An arginine on a loop stands out in this site on the ATP-dependent DNA ligase of Citreimonas salinaria, a positive charge beside a largely nonpolar surface of helix and strand. The binder is a 67-residue minibinder with two helices. All structures and binding effects described here are inferred by computation, not observed.

Target sequence: MAKSLALTYQPGKRAMLKYKVWKTADCVLGGIYHKKGTRSLDFLLLGLYDGEGLLHYVGRARIPTGGEAMGGILEQLAGEGGFTGRRPGSKDRWSGAERDYVPLRPLIVAEVSTELVSADFMRHGARVLRIRQDKNPDDCSIDQIR

Starting binder: MSEEEESFEELLSAVEFALSILQSLQSQREGKGDDETIEKIVKIINKLLNKLIERYLEEEEEEEEED

Each step mutates the reference, meaning the best binder so far, and is judged against it.

With tyrosine in place of Ala14, valine in place of Leu25, tryptophan in place of Lys32 and tryptophan in place of Ile44, is predicted binding tighter, looser or the same? Much looser. Ala14 sits against the target's Met70, Leu25 against its Leu77, Leu107 and Ile108, and Ile44 against its Ile73 and Gln76; Lys32 has no steady partner. The variant finds no reliable pose, possibly because large rings crowd the interface.

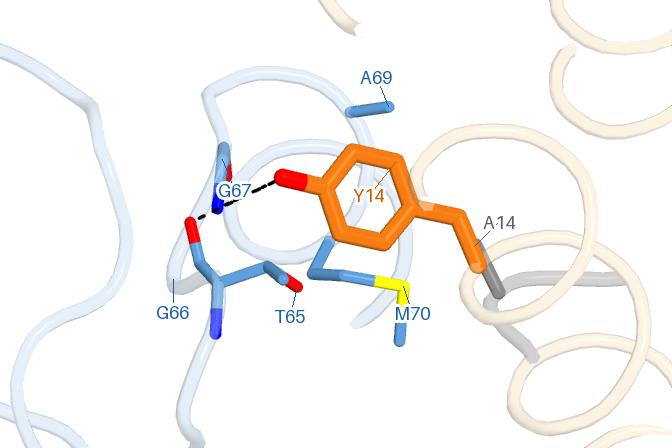
Tyrosine in place of Ala14 near target Thr65, Ala69 and Met70, with the old side chain gray, the new one orange and target residues blue. Only one of the repeated predictions is pictured each time, with dashes for its possible hydrogen bonds; the text counts only contacts that most of the models share.

What is the expected effect of alanine in place of Thr37 and isoleucine in place of Asn50? They should enhance binding, and both are kept. Alanine gives up a hydrogen bond to the target's Arg105 and only grazes its Gln76, while position 50 stays out of contact. The binder's Ile21 trades target Leu77 for Ile73 and Ile131, so better seating may outweigh the lost bond.

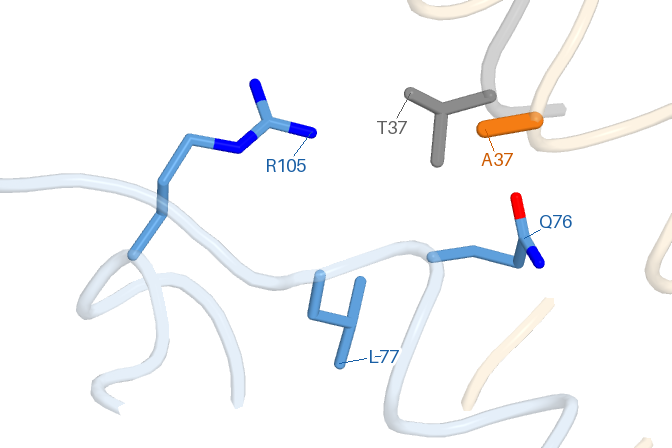
Alanine in place of Thr37, with target Gln76, Leu77 and Arg105.

Assume serine in place of Ala18 and valine in place of Ile41. Is binding predicted to drop? Yes. Serine skims the target's Met70 and Ile73 as alanine does, and valine retains Ile73 and Gln76. These unchanged contacts do not explain the loss.

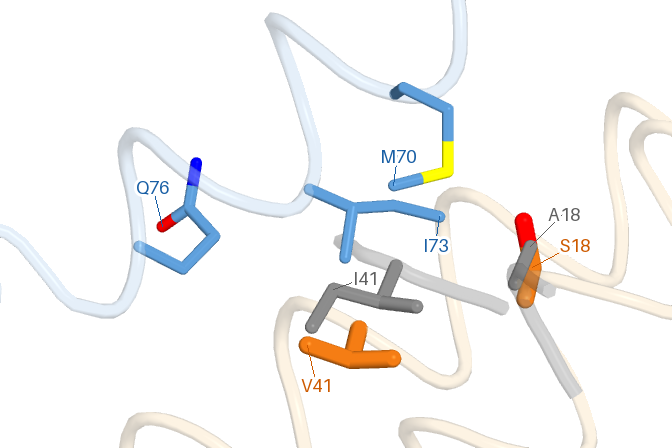
Valine in place of Ile41 and serine in place of Ala18, with target Met70, Ile73 and Gln76.

What is the verdict on valine in place of Gln28 and tyrosine in place of Asp34? Looser binding is predicted. Valine cannot keep glutamine's hydrogen bond to the backbone of target Leu107. Tyrosine rests against the target's Arg105 and Leu107 but forfeits aspartate's salt bridge to that arginine. Either loss could matter.

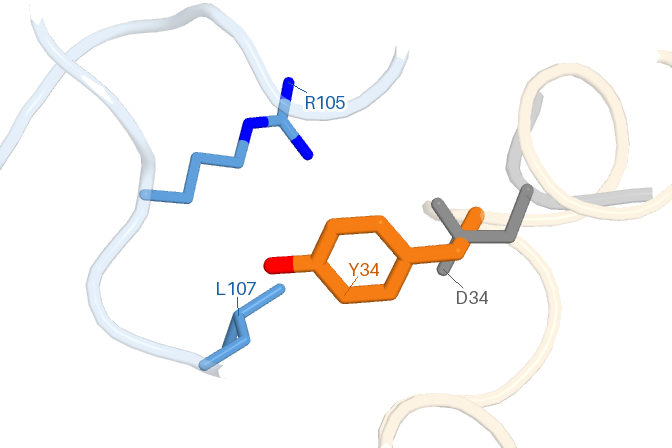
Tyrosine in place of Asp34, with target Arg105 and Leu107.

In brief, what should leucine in place of Glu10 and asparagine in place of Ile41 do? They are expected to diminish binding greatly. Glu10 lies against the target's Thr65, and Ile41 against its Ile73 and Gln76, but the variant has no dependable pose. Polar asparagine is plausibly a poor partner for Ile73.

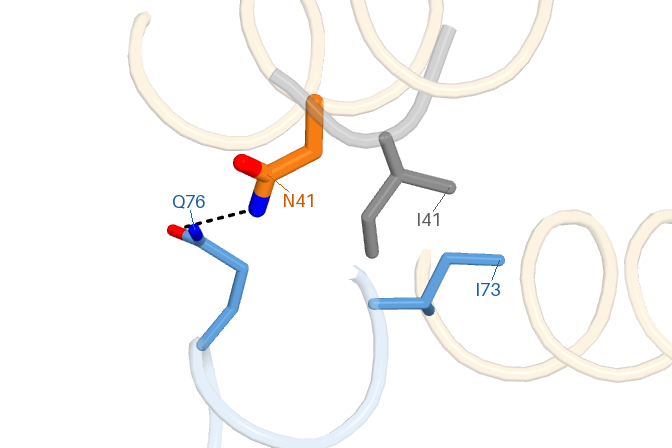
Asparagine in place of Ile41, with target Ile73 and Gln76.

Suppose the binder has leucine in place of Ile41 and proline in place of Leu48. Does predicted binding fall? Yes, sharply. With no convincing pose, neither Ile41's contacts nor Leu48's hold on target Ala69 has a clear replacement. Proline may disrupt the second helix, though leucine could share the blame.

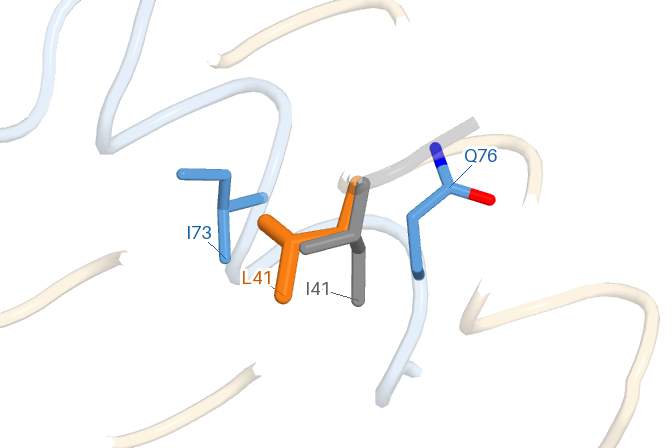
Leucine in place of Ile41, laid onto the earlier pose beside target Ile73 and Gln76.

Tighter, looser or the same with valine in place of Ser24 and asparagine in place of Lys40? Tighter, by prediction, and this becomes the reference. Serine meets only the target's Gln133, whereas valine also reaches its nonpolar Leu107 and Ile108. Asparagine keeps lysine's contact with target Gln76 and adds a hydrogen bond. Both look like better chemical matches.

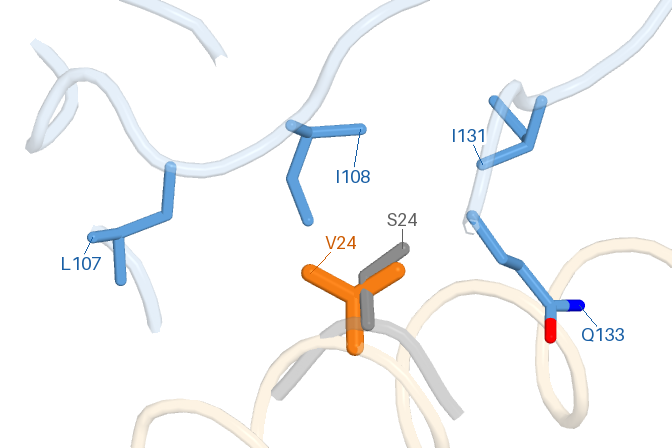
Valine in place of Ser24, with target Leu107, Ile108 and Gln133.

How are leucine in place of Ala37 and methionine in place of Asn40 expected to affect binding? They should weaken it greatly. Both original residues border the target's Gln76, and the variant settles into no trustworthy pose. Leucine may be too bulky, and methionine cannot supply asparagine's hydrogen bond.

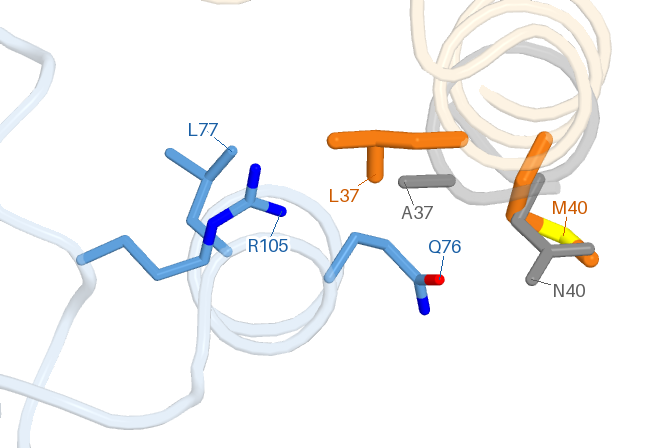
Leucine in place of Ala37 and methionine in place of Asn40, with target Gln76, Leu77 and Arg105.

Given threonine in place of Ser13 and leucine in place of Ala14, is binding predicted to drop? No, it is predicted to rise, and both carry forward. Position 13 loses a faint contact with the target's Thr65. Where alanine only brushes target Thr65 and Met70, leucine nestles against Thr65 and Gly66, suggesting that its length helps it reach this loop.

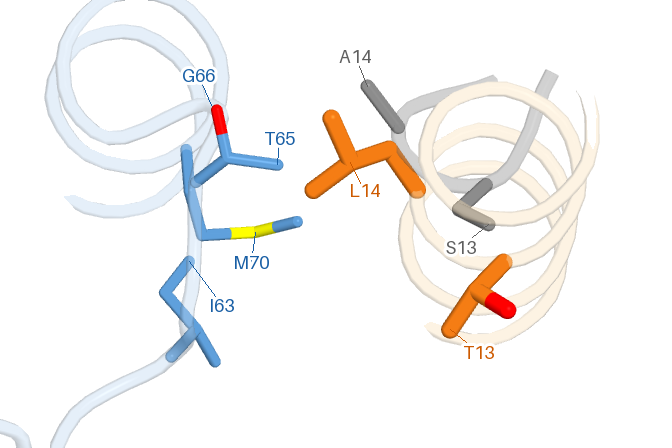
Leucine in place of Ala14 and threonine in place of Ser13, with target Thr65, Gly66 and Met70.

What is the call on methionine in place of Phe17, asparagine in place of Gln28, arginine in place of Gly33 and glycine in place of Glu64? Predicted binding is tighter, and all are adopted. Methionine keeps the target's Met70 and Ile131 but lets go of Val128. Asparagine meets target Leu107, which Gln28 no longer touches steadily. Arginine brings a like charge near target Arg105, and position 64 contacts nothing. These mixed changes do not clearly explain the gain.

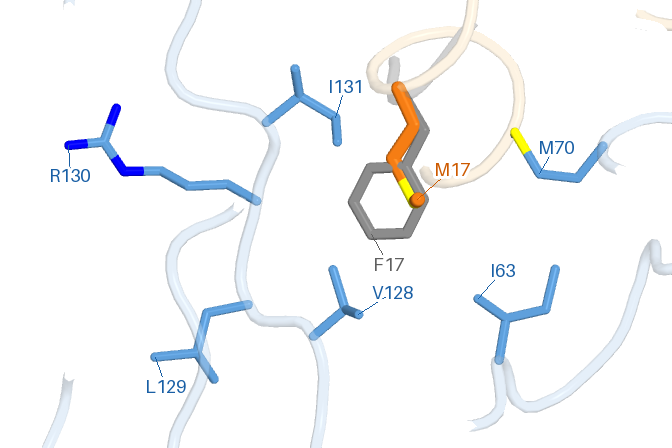
Methionine in place of Phe17, with target Met70, Val128 and Ile131.

What should follow from threonine in place of Glu10, isoleucine in place of Leu25, leucine in place of Asn40 and valine in place of Ile44? Binding is expected to diminish markedly. Position 25 keeps the target's Leu77, but threonine loosens contact with its Thr65, leucine loses the hydrogen bond to its Gln76, and valine falls short of its Gly72. These losses may add up.

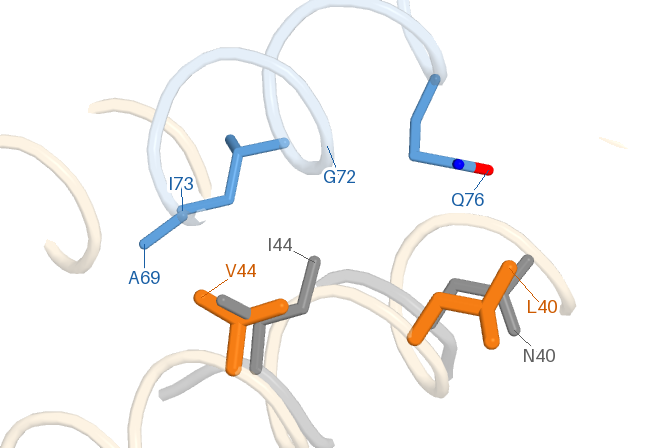
Valine in place of Ile44 and leucine in place of Asn40, with target Ala69, Gly72, Ile73 and Gln76.

Assume alanine in place of Leu25, arginine in place of Asn40, glutamine in place of Ile41 and leucine in place of Ile44. Is a drop in binding predicted? Yes, a large one. The binder shifts, and positions 40 and 41 both leave the target's Gln76. Leucine exchanges target Gly72 and Ile73 for Met70, while alanine keeps Leu77 and adds Ile73. The fit along the target's helix appears disturbed.

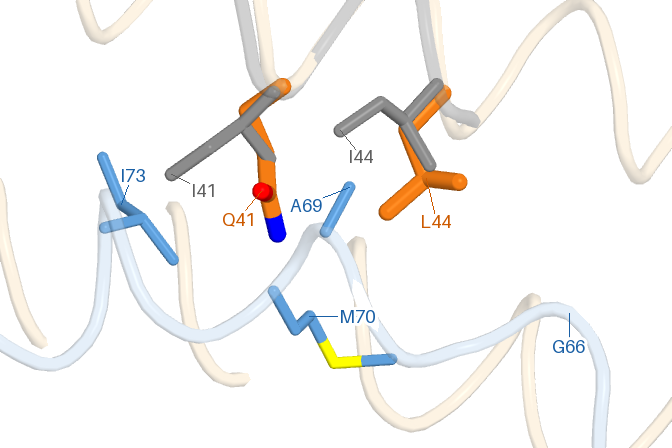
Leucine in place of Ile44 and glutamine in place of Ile41, with the old binder laid onto the new pose near target Ala69, Met70 and Ile73.

Tighter, looser or unchanged with glycine in place of Ser20 and lysine in place of Glu36? Far looser, the prediction says. Serine rests on the target's Ile131, which glycine hardly reaches, and lysine loses glutamate's slight contact with target Gln76. Glycine may also destabilize the first helix.

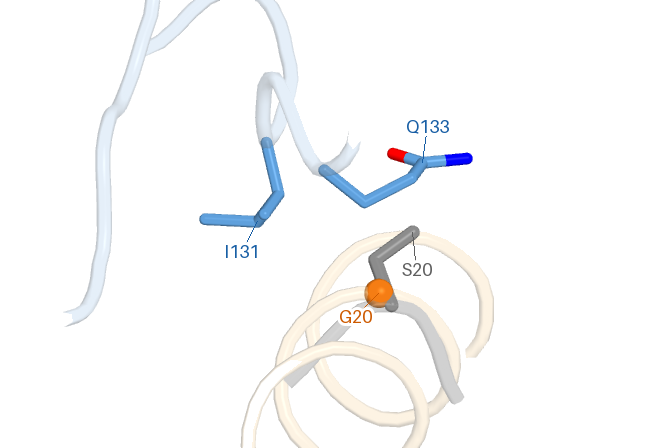
Glycine in place of Ser20, with target Ile131 and Gln133.

What effect is expected from glutamine in place of Arg33 and leucine in place of Ile41? Binding should decline steeply. Glutamine removes the like charge near target Arg105, but leucine keeps only the target's Ile73, losing Gln76. The binder's Met17 also leaves target Met70. Isoleucine's particular shape may matter, although this pair cannot isolate it.

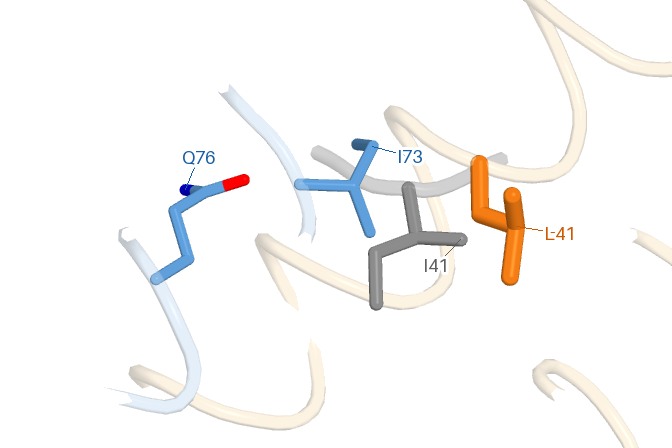
Leucine in place of Ile41, with target Ile73 and Gln76.

Suppose valine in place of Leu25 and glutamine in place of Asp67. Is binding predicted to weaken? No, it stays about level, so the reference stands. Valine preserves the nonpolar contact with target Leu77, and position 67 remains unengaged. A new salt bridge from the binder's Arg33 to target Glu80 brings no evident net gain.

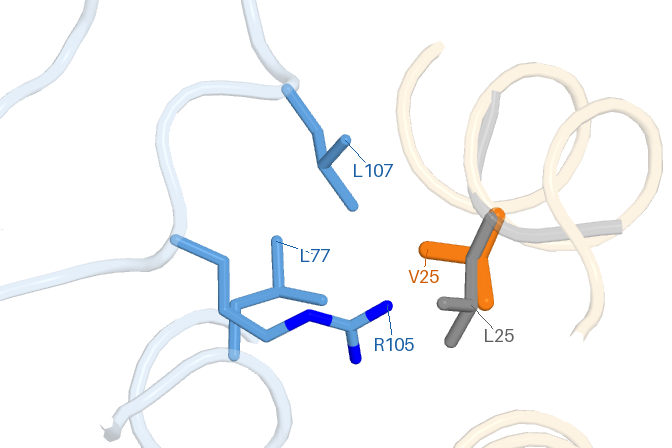
Valine in place of Leu25, with target Leu77, Arg105 and Leu107.

What is the verdict on tyrosine in place of Glu4, threonine in place of Leu14, arginine in place of Val24 and tryptophan in place of Ile41? Much looser binding is predicted. The pose moves, bringing tyrosine onto the target's Gly66 and Gly67, and position 14 from its Thr65 and Gly66 to Ala69 and Met70. Arginine hydrogen-bonds to the backbone of target Lys135 but abandons Ile108 and Gln133. Tryptophan keeps isoleucine's partners, yet the added bulk may unseat the helices.

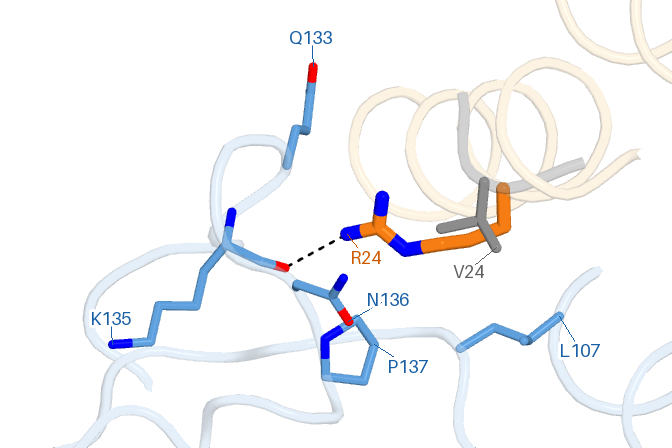
Arginine in place of Val24, with the old binder laid onto the new pose near target Leu107, Gln133 and Lys135.

Briefly, what should glutamate in place of Ser2 and glutamate in place of Gln23 do? They are expected to leave binding about the same and are not kept. Position 2 has no steady partner, and Glu23 leans on the target's Gln133 just as the similarly shaped glutamine does.

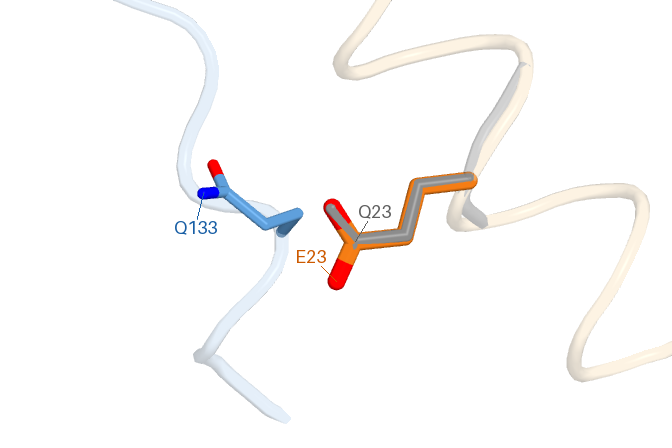
Glutamate in place of Gln23, with target Gln133.

Assume tyrosine in place of each of Arg33, Asp34 and Ile41, and valine in place of Leu48. Is binding predicted to drop? Yes, greatly. The binder shifts and Tyr33 meets the target's Gln76, but the salt bridge to its Arg105 disappears. Tyr41 leaves Gln76 and scarcely reaches target Ile73, and valine loses target Ala69. The second helix seems to lose much of its footing.

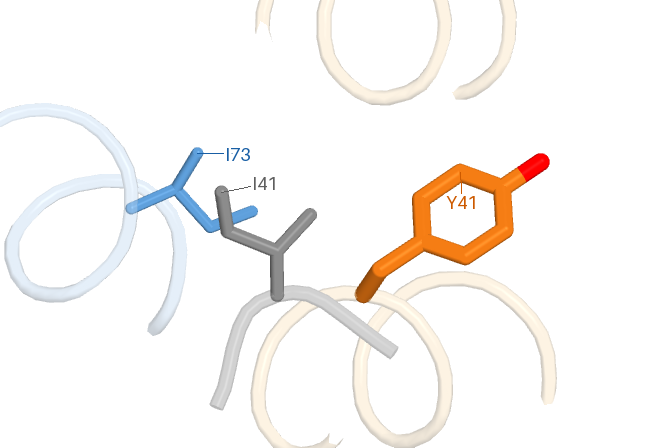
Tyrosine in place of Ile41, with the old binder laid onto the new pose near target Ile73.

The best design is the reference established by the step that introduces Met17. It has a confidently modelled interface and is predicted to bind far better than the start.

Final binder: MSEEEESFEELLTLVEMALSILQVLQSNREGKRDDEAIENIVKIINKLLIKLIERYLEEEEEEGEED

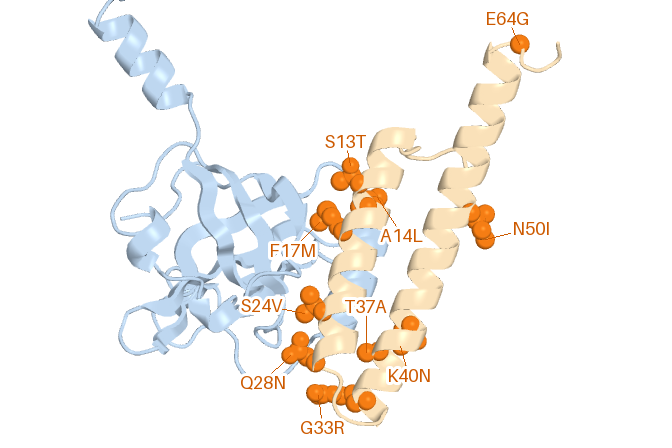
The final complex, with the target pale blue, the binder pale orange and side chains that differ from the start as orange spheres.

Because mutations come in groups, each preference is an inference. On the binder's first helix, the predictions favor moderately sized nonpolar side chains: Leu14 against target Thr65 and Gly66, Met17 against Met70 and Ile131, Ile21 against Ile73, Ile108 and Ile131, Val24 against Leu107 and Ile108, and leucine or valine at 25 against Leu77.

On the second helix, they favor Ile41, Ile44 and Leu48 along the target's helix from Ala69 to Gln76, with a small Ala37 and a hydrogen-bonding Asn40 beside target Gln76, and an acidic Asp34 facing target Arg105. They argue against large rings at binder positions 14, 41 and 44, glycine at 20 and proline at 48. Ile41 deserves particular care, since every variant that replaces it is predicted to bind less well.